Tuning a nanobody against the NrdR ATP-cone

The target is the ATP-cone domain of the transcriptional repressor NrdR from Xylella fastidiosa.

Target sequence: PVIIKKDGGREAFDGRKLRTSFDRALQKRPVAEERIEMAMRAVIHRLRMAGEREVPSIVVGECVMAELRKLDHVGYVRFASVYRSFQDVAD

Starting nanobody, numbered sequentially along the chain: QWQLVESGGGLVQAGGSLRLSCTASGFTVSNYWMGWYRQTAGNEREWVAWINPAGTLTYADSVKGRFTISRDNAKNTVYLQMNSLKPEDTAVYYCAASDVDDDFYLPTFYWGQGTPVTVSS

Computed backbone of the complex, before any changes:
Amino acid sequence: PVIIKKDGGREAFDGRKLRTSFDRALQKRPVAEERIEMAMRAVIHRLRMAGEREVPSIVVGECVMAELRKLDHVGYVRFASVYRSFQDVAD
Amino acid sequence: QWQLVESGGGLVQAGGSLRLSCTASGFTVSNYWMGWYRQTAGNEREWVAWINPAGTLTYADSVKGRFTISRDNAKNTVYLQMNSLKPEDTAVYYCAASDVDDDFYLPTFYWGQGTPVTVSS
Repeated sequence: PVIIKKDGGREAFDGRKLRTSFDRALQKRPVAEERIEMAMRAVIHRLRMAGEREVPSIVVGECVMAELRKLDHVGYVRFASVYRSFQDVAD
Repeated sequence: QWQLVESGGGLVQAGGSLRLSCTASGFTVSNYWMGWYRQTAGNEREWVAWINPAGTLTYADSVKGRFTISRDNAKNTVYLQMNSLKPEDTAVYYCAASDVDDDFYLPTFYWGQGTPVTVSS
């Protein structure tokens, strides 16, 4: 698919960027190479099954985060800014 | 201090309309992917609509033609206009801000608290 970037630019889906995403998130984590490859294939499969010709880069990012949760919780937390609204926090 | 404050949720009859608002403080909405997600009990959070800094609008297929995302930079606010609402649109709706690096596909997400929407039949 074609990826829509935040500046409005479009580029083809890049498997090297996908691999880099997992490598950065799992740096120094004990995750087997075959599991990373399965996760990458799962991301690609999910994007293909959605059938969209153009996909926002943030949607690809969500797919990566979902797979990271399955692989390694620490890697997931490192790069997730899953962040509740702070309207209910005084400080 | 960073905040995303949603408003506009509530109970509405099927076929009706609601407009959700999300006002940001501590950062500028035009610099980020801004969007809306929704979540029903027992399911993963589902993206609904996104707008990027360039103004490109993207919608999930389930809401195309019924929902419209927009941005008011002067008020630092993002809106979701929801028309022709169906019971299956019932969910907690979350405002989201995100940045994703051009070098790889790892996002950073900032979330609002969520505003519940109930569509009765």

The structures and binding effects here are computed rather than measured, and may be mistaken.

Q: The first step swaps Y to H at position 105, in the binder's CDR3 loop. The tyrosine nestles against target F13, K17, L18 and V60 and hydrogen-bonds to the backbone of D14, while its own backbone bonds to S21. Would you keep this variant or drop it?

A: Drop it; predicted binding suffers. No reliable bound structure emerges. The smaller, more polar histidine probably cannot fill the tyrosine's place.

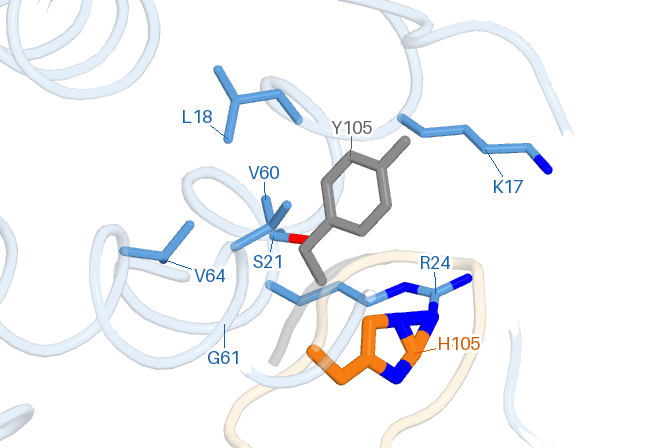
Y to H at position 105 near target K17, L18 and V60, with the old side chain gray, the new one orange and target residues blue. Throughout, dashed lines are the polar contacts of just the one model drawn; a bond that most other predictions lack is treated as absent in the text.

Q: Binder S98, in CDR3, rests against target I58. Is binding worse or better with S to I at position 98?

A: Worse, by prediction. The binder finds no convincing placement, perhaps because a branched side chain needs more room than serine.

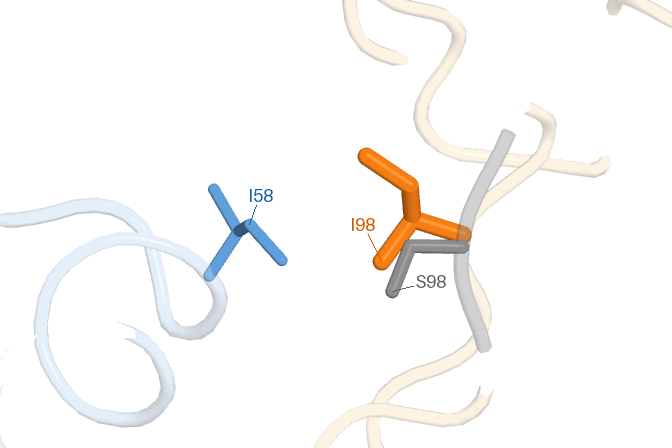
S to I at position 98, beside target I58.

Q: Binder Y110, in CDR3, only grazes target S81. Would Y to S at position 110 hurt the binder's grip?

A: No, binding is expected to hold steady. Serine makes no lasting contact, and binder A54 loses a backbone hydrogen bond with target K6. The ring seems dispensable, but the swap is not adopted.

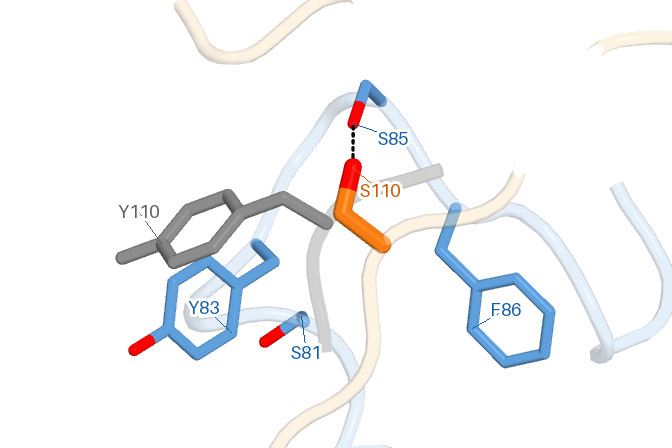
Y to S at position 110, near target S81, Y83 and F86.

Q: Binder P107, in CDR3, sits against target I58, G61 and M65. In short, what is the expected effect of P to E at position 107?

A: It is expected to diminish binding. The modelled complex is uncertain, but burying a charge on this largely nonpolar patch is probably costly.

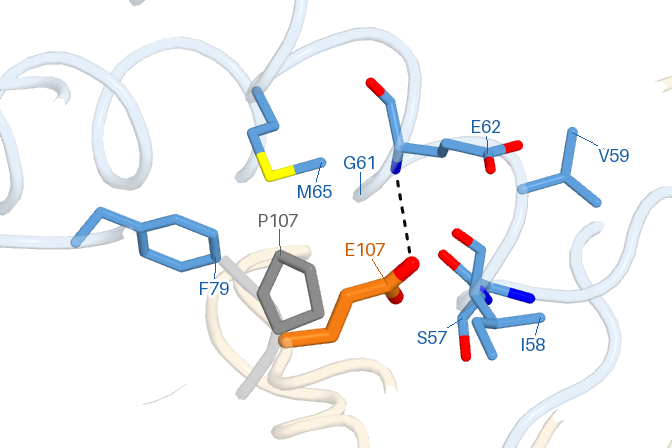
P to E at position 107, near target I58, G61, E62 and M65.

Q: Binder V100, in CDR3, touches target S57. Relative to the working design, would V to I at position 100 raise or lower predicted binding?

A: Raise it, most likely, and the swap joins the working design. Isoleucine touches the same serine, so the contacts don't explain the gain, though its extra carbon may make a snugger fit.

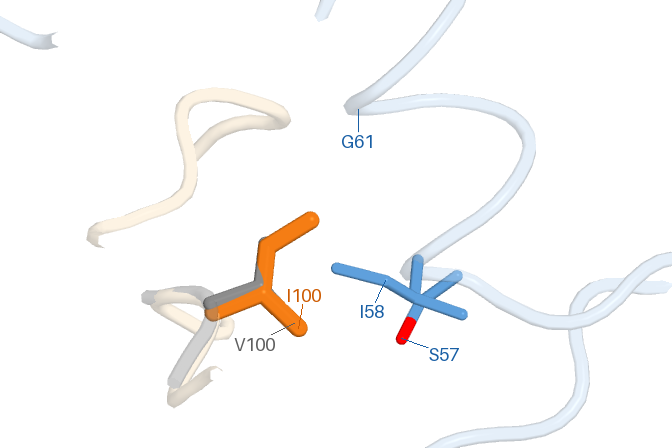
V to I at position 100, near target S57 and I58.

Q: Binder L106, in CDR3, leans on target A25 and F79. Does L to I at position 106 do anything to binding at all?

A: Not really, it is predicted to be neutral. Isoleucine keeps target F79 and trades A25 for S21, suggesting that an equally large hydrophobic group serves as well. Leucine stays.

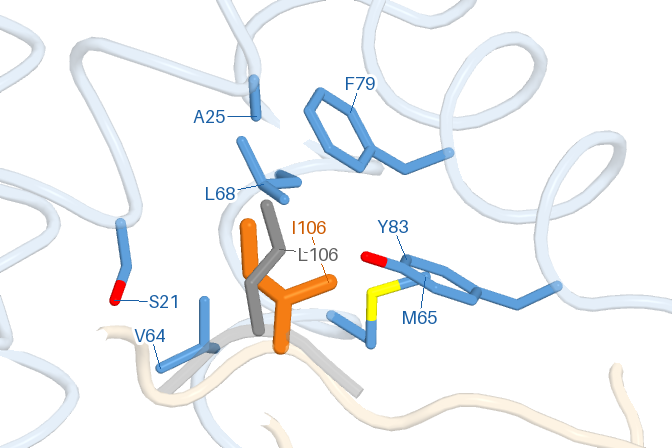
L to I at position 106, near target S21, A25 and F79.

Q: This step swaps S to L at position 98, where the binder's serine meets target I58. Would you keep it or drop it?

A: Drop it; predicted binding suffers badly. There is no dependable structure to inspect. Leucine could suit a greasy neighbor, so crowding is the likelier problem.

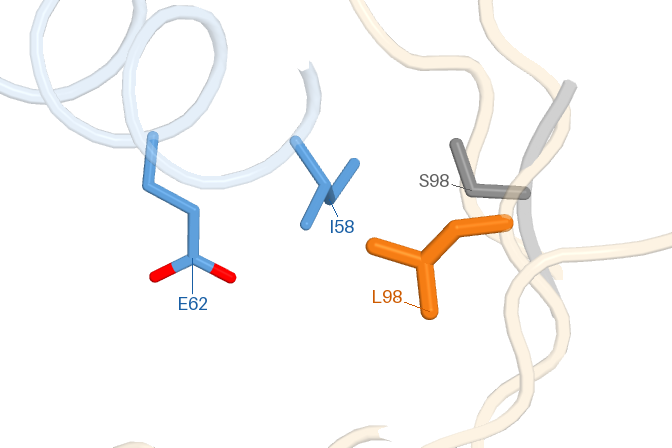
S to L at position 98, near target I58 and E62.

Q: Is binding worse or better with P to A at position 107, replacing the proline that lies against target I58, G61 and M65?

A: Better in the prediction, so alanine is carried forward. It keeps target I58 and G61, and the binder shifts. Binder W33 gains contact with target I4 but loses its hydrogen bond to S57. Binder W47 picks up target E52 and P56, while binder E44 loses its contact and salt bridge with target R69. A small, uncharged residue may let the whole interface settle more comfortably.

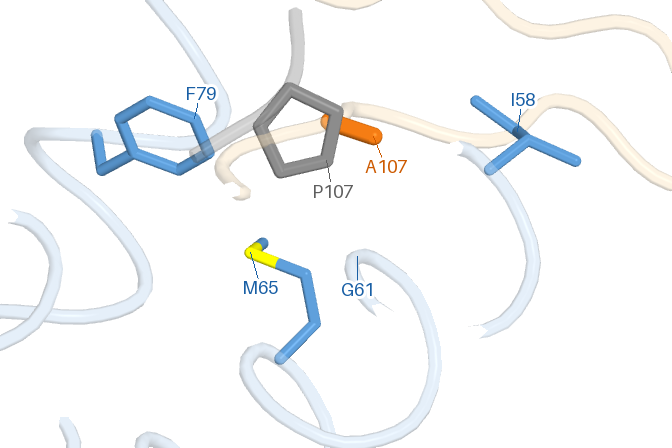
P to A at position 107, near target I58, G61 and M65.

Q: Would S to N at position 98, replacing the serine next to target I58, hurt the binder's grip?

A: Yes, it is predicted to weaken binding sharply, leaving no trustworthy complex. Polar asparagine fails as isoleucine and leucine do, which points to size as the shared problem.

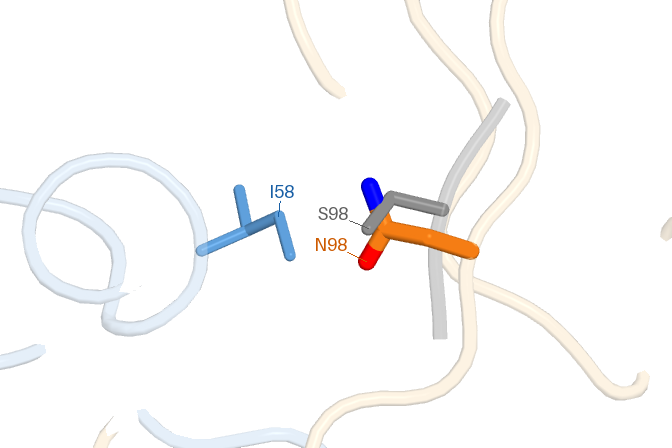
S to N at position 98, beside target I58.

Q: Binder D103, in CDR3, just brushes target K17. Briefly, what is the expected effect of D to W at position 103?

A: It is expected to diminish binding greatly, and no clear binding arrangement emerges. So faint a contact doesn't explain the loss; the bulky ring may disturb the loop's shape.

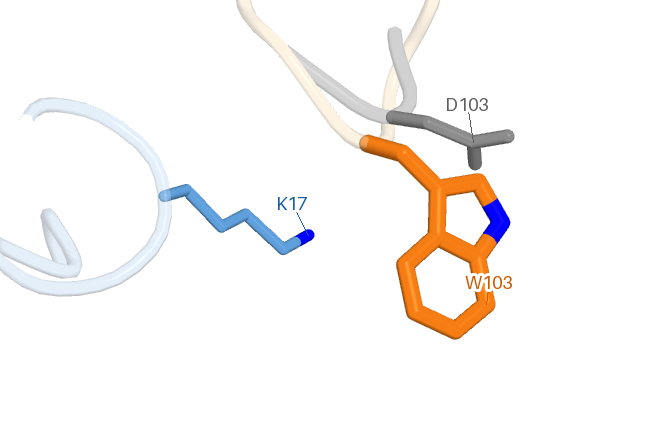
D to W at position 103, beside target K17.

Q: Binder T108, in CDR3, contacts target Y83. Relative to the working design, would T to V at position 108 raise or lower binding?

A: Neither; predicted binding is about the same, and threonine stays. Valine meets target F79 and F86 instead, while binder D102 loses a hydrogen bond to target S57. These changes may cancel out.

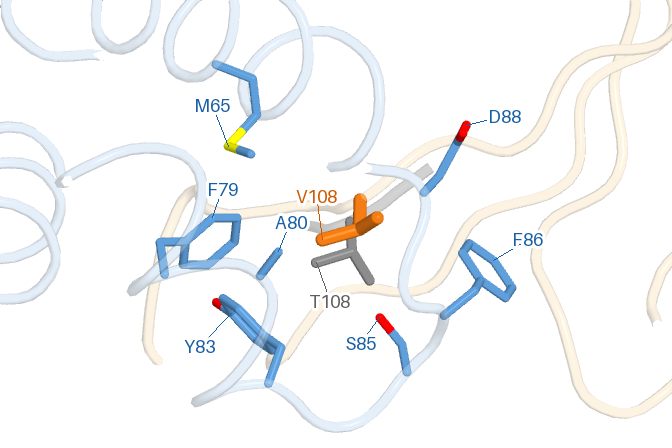
T to V at position 108, near target F79, Y83 and F86.

Q: Binder L106 now lies against target S21, R24 and F79. Does L to V at position 106 do anything to binding?

A: Yes, it weakens it in the prediction. Valine keeps target S21 and F79 but loses R24. Since isoleucine is tolerated in the earlier step, valine is probably just too small.

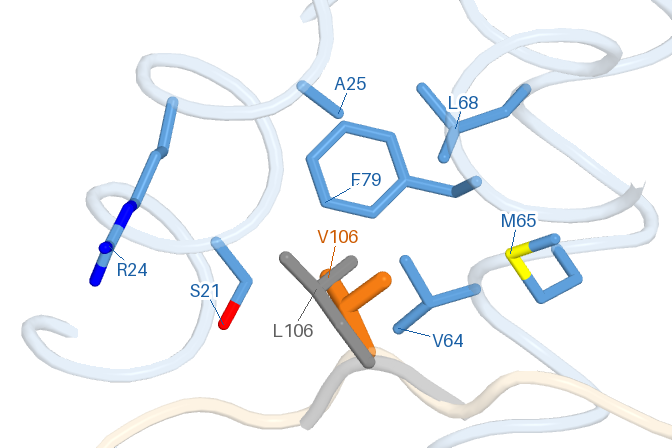
L to V at position 106, near target S21, R24 and F79.

Q: Binder F104, in CDR3, covers T20, S21 and R24 on a target helix. Would you keep or drop F to K at position 104?

A: Drop it; computed binding suffers. Lysine still reaches target T20 and R24, but puts a positive charge beside that arginine. Binder Y110 gains target Y83, and binder D102 loses its hydrogen bond to target S57. Repulsion and the missing flat ring are plausible causes.

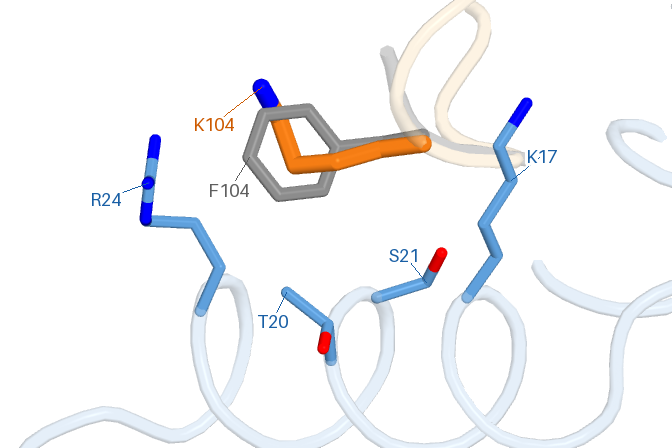
F to K at position 104, near target T20, S21 and R24.

Q: Binder P53, in CDR2, touches target K6. Is binding worse or better with P to I at position 53?

A: Worse, as modelled. Isoleucine keeps that contact, and the backbones of binder I53 and I100 both gain hydrogen bonds to target K6. The contacts don't account for the decline; proline's rigidity may help shape the loop.

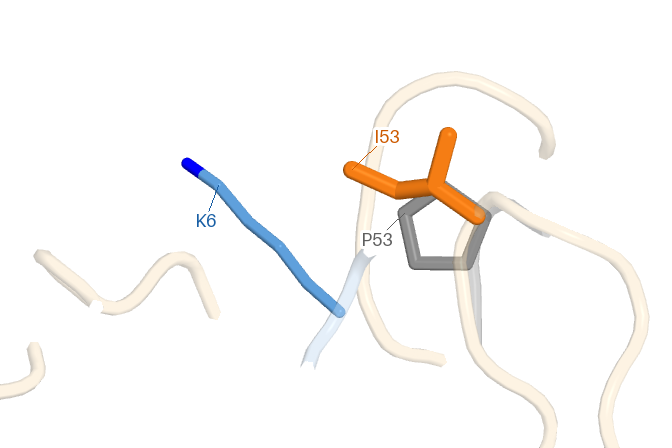
P to I at position 53, beside target K6.

Q: Binder T58, in CDR2, rests on target I4 and P56. Would T to V at position 58 hurt the binder's grip?

A: No, it is predicted to improve it, and valine enters the working design. It touches the same two residues. Replacing a hydroxyl with a methyl preserves the shape and probably suits these nonpolar partners better.

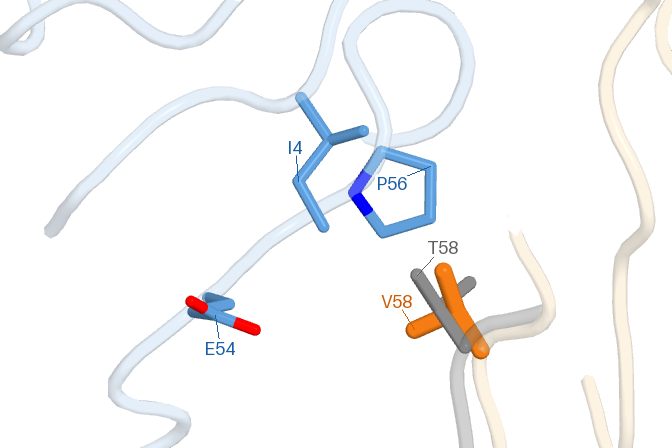
T to V at position 58, near target I4, E54 and P56.

Q: Binder Y105 still contacts target F13, K17, L18 and V60, with hydrogen bonds to D14 and S21. What is the expected effect of Y to F at position 105?

A: It is expected to diminish binding severely. The binder shifts, and the ring lands on target R24, A25 and F79. Binder D102 loses hydrogen bonds to target K6 and K17, and binder F104 trades target T20 for I3. A new salt bridge from binder D101 to target R24 and a contact from binder D61 to target E52 don't compensate. The missing hydroxyl likely anchors the loop through the backbone of target D14.

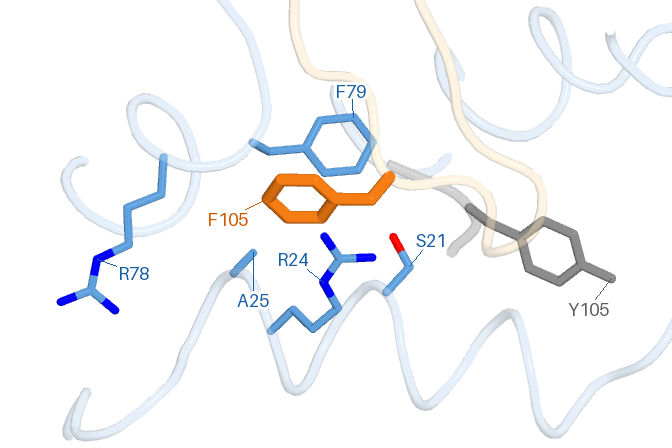
Y to F at position 105, with the old binder overlaid on the new pose, near target R24, A25 and F79.

Q: Binder D103 makes only glancing contact with target K17. Relative to the working design, would D to T at position 103 raise or lower predicted binding?

A: Raise it, most likely, so threonine is kept. Its contact with target K17 is just as faint, leaving the gain unexplained. Removing one of several neighboring negative charges without adding much bulk may steady the loop.

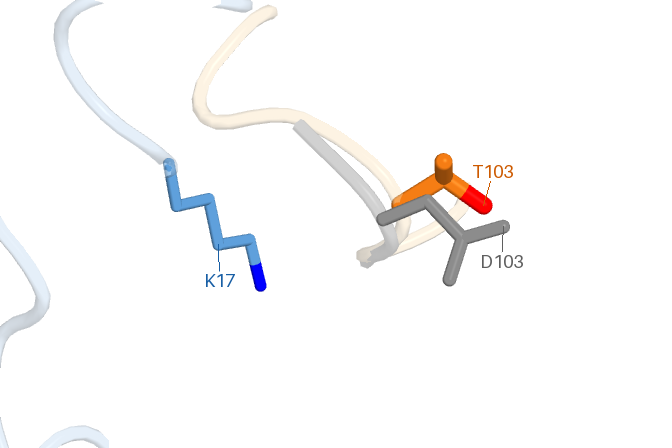
D to T at position 103, beside target K17.

The best design combines T to V at position 58, V to I at position 100, D to T at position 103 and P to A at position 107. Its predicted binding is far better than the starting nanobody's, and its interface is modelled with confidence.

Final sequence: QWQLVESGGGLVQAGGSLRLSCTASGFTVSNYWMGWYRQTAGNEREWVAWINPAGTLVYADSVKGRFTISRDNAKNTVYLQMNSLKPEDTAVYYCAASDIDDTFYLATFYWGQGTPVTVSS

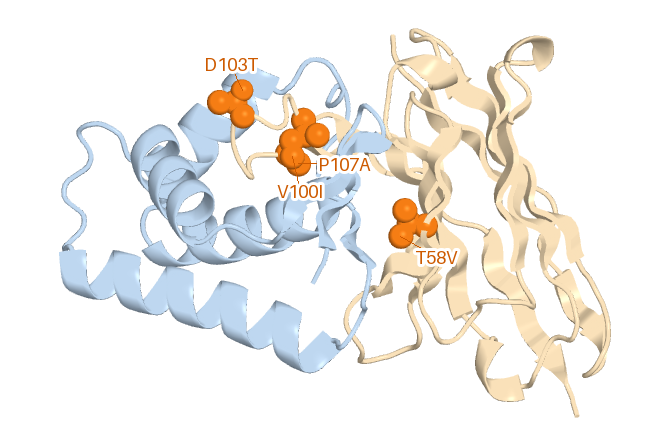
The final complex, with the target pale blue, the binder pale orange and side chains that differ from the start as orange spheres.

So what does this target want? The predictions favor a CDR3 anchored by tyrosine at position 105, hydroxyl included, flanked by phenylalanine at 104 and a leucine-sized hydrophobic residue at 106. Against target I58 they favor small binder residues, serine at 98 and alanine at 107, with isoleucine nearby at 100. They also prefer threonine at binder position 103, proline at 53, and valine at 58, facing target I4 and P56. Binder W33, W47 and W50 and the salt bridge from binder D99 to target K6 also line the modelled interface, though no step tests them.

Binder positions 108 and 110 each tolerate the one swap tried. The predictions argue against larger side chains at 98, a bulky ring at 103, a positive charge at 104, a smaller residue at 106, a negative charge at 107, and giving up the tyrosine at 105.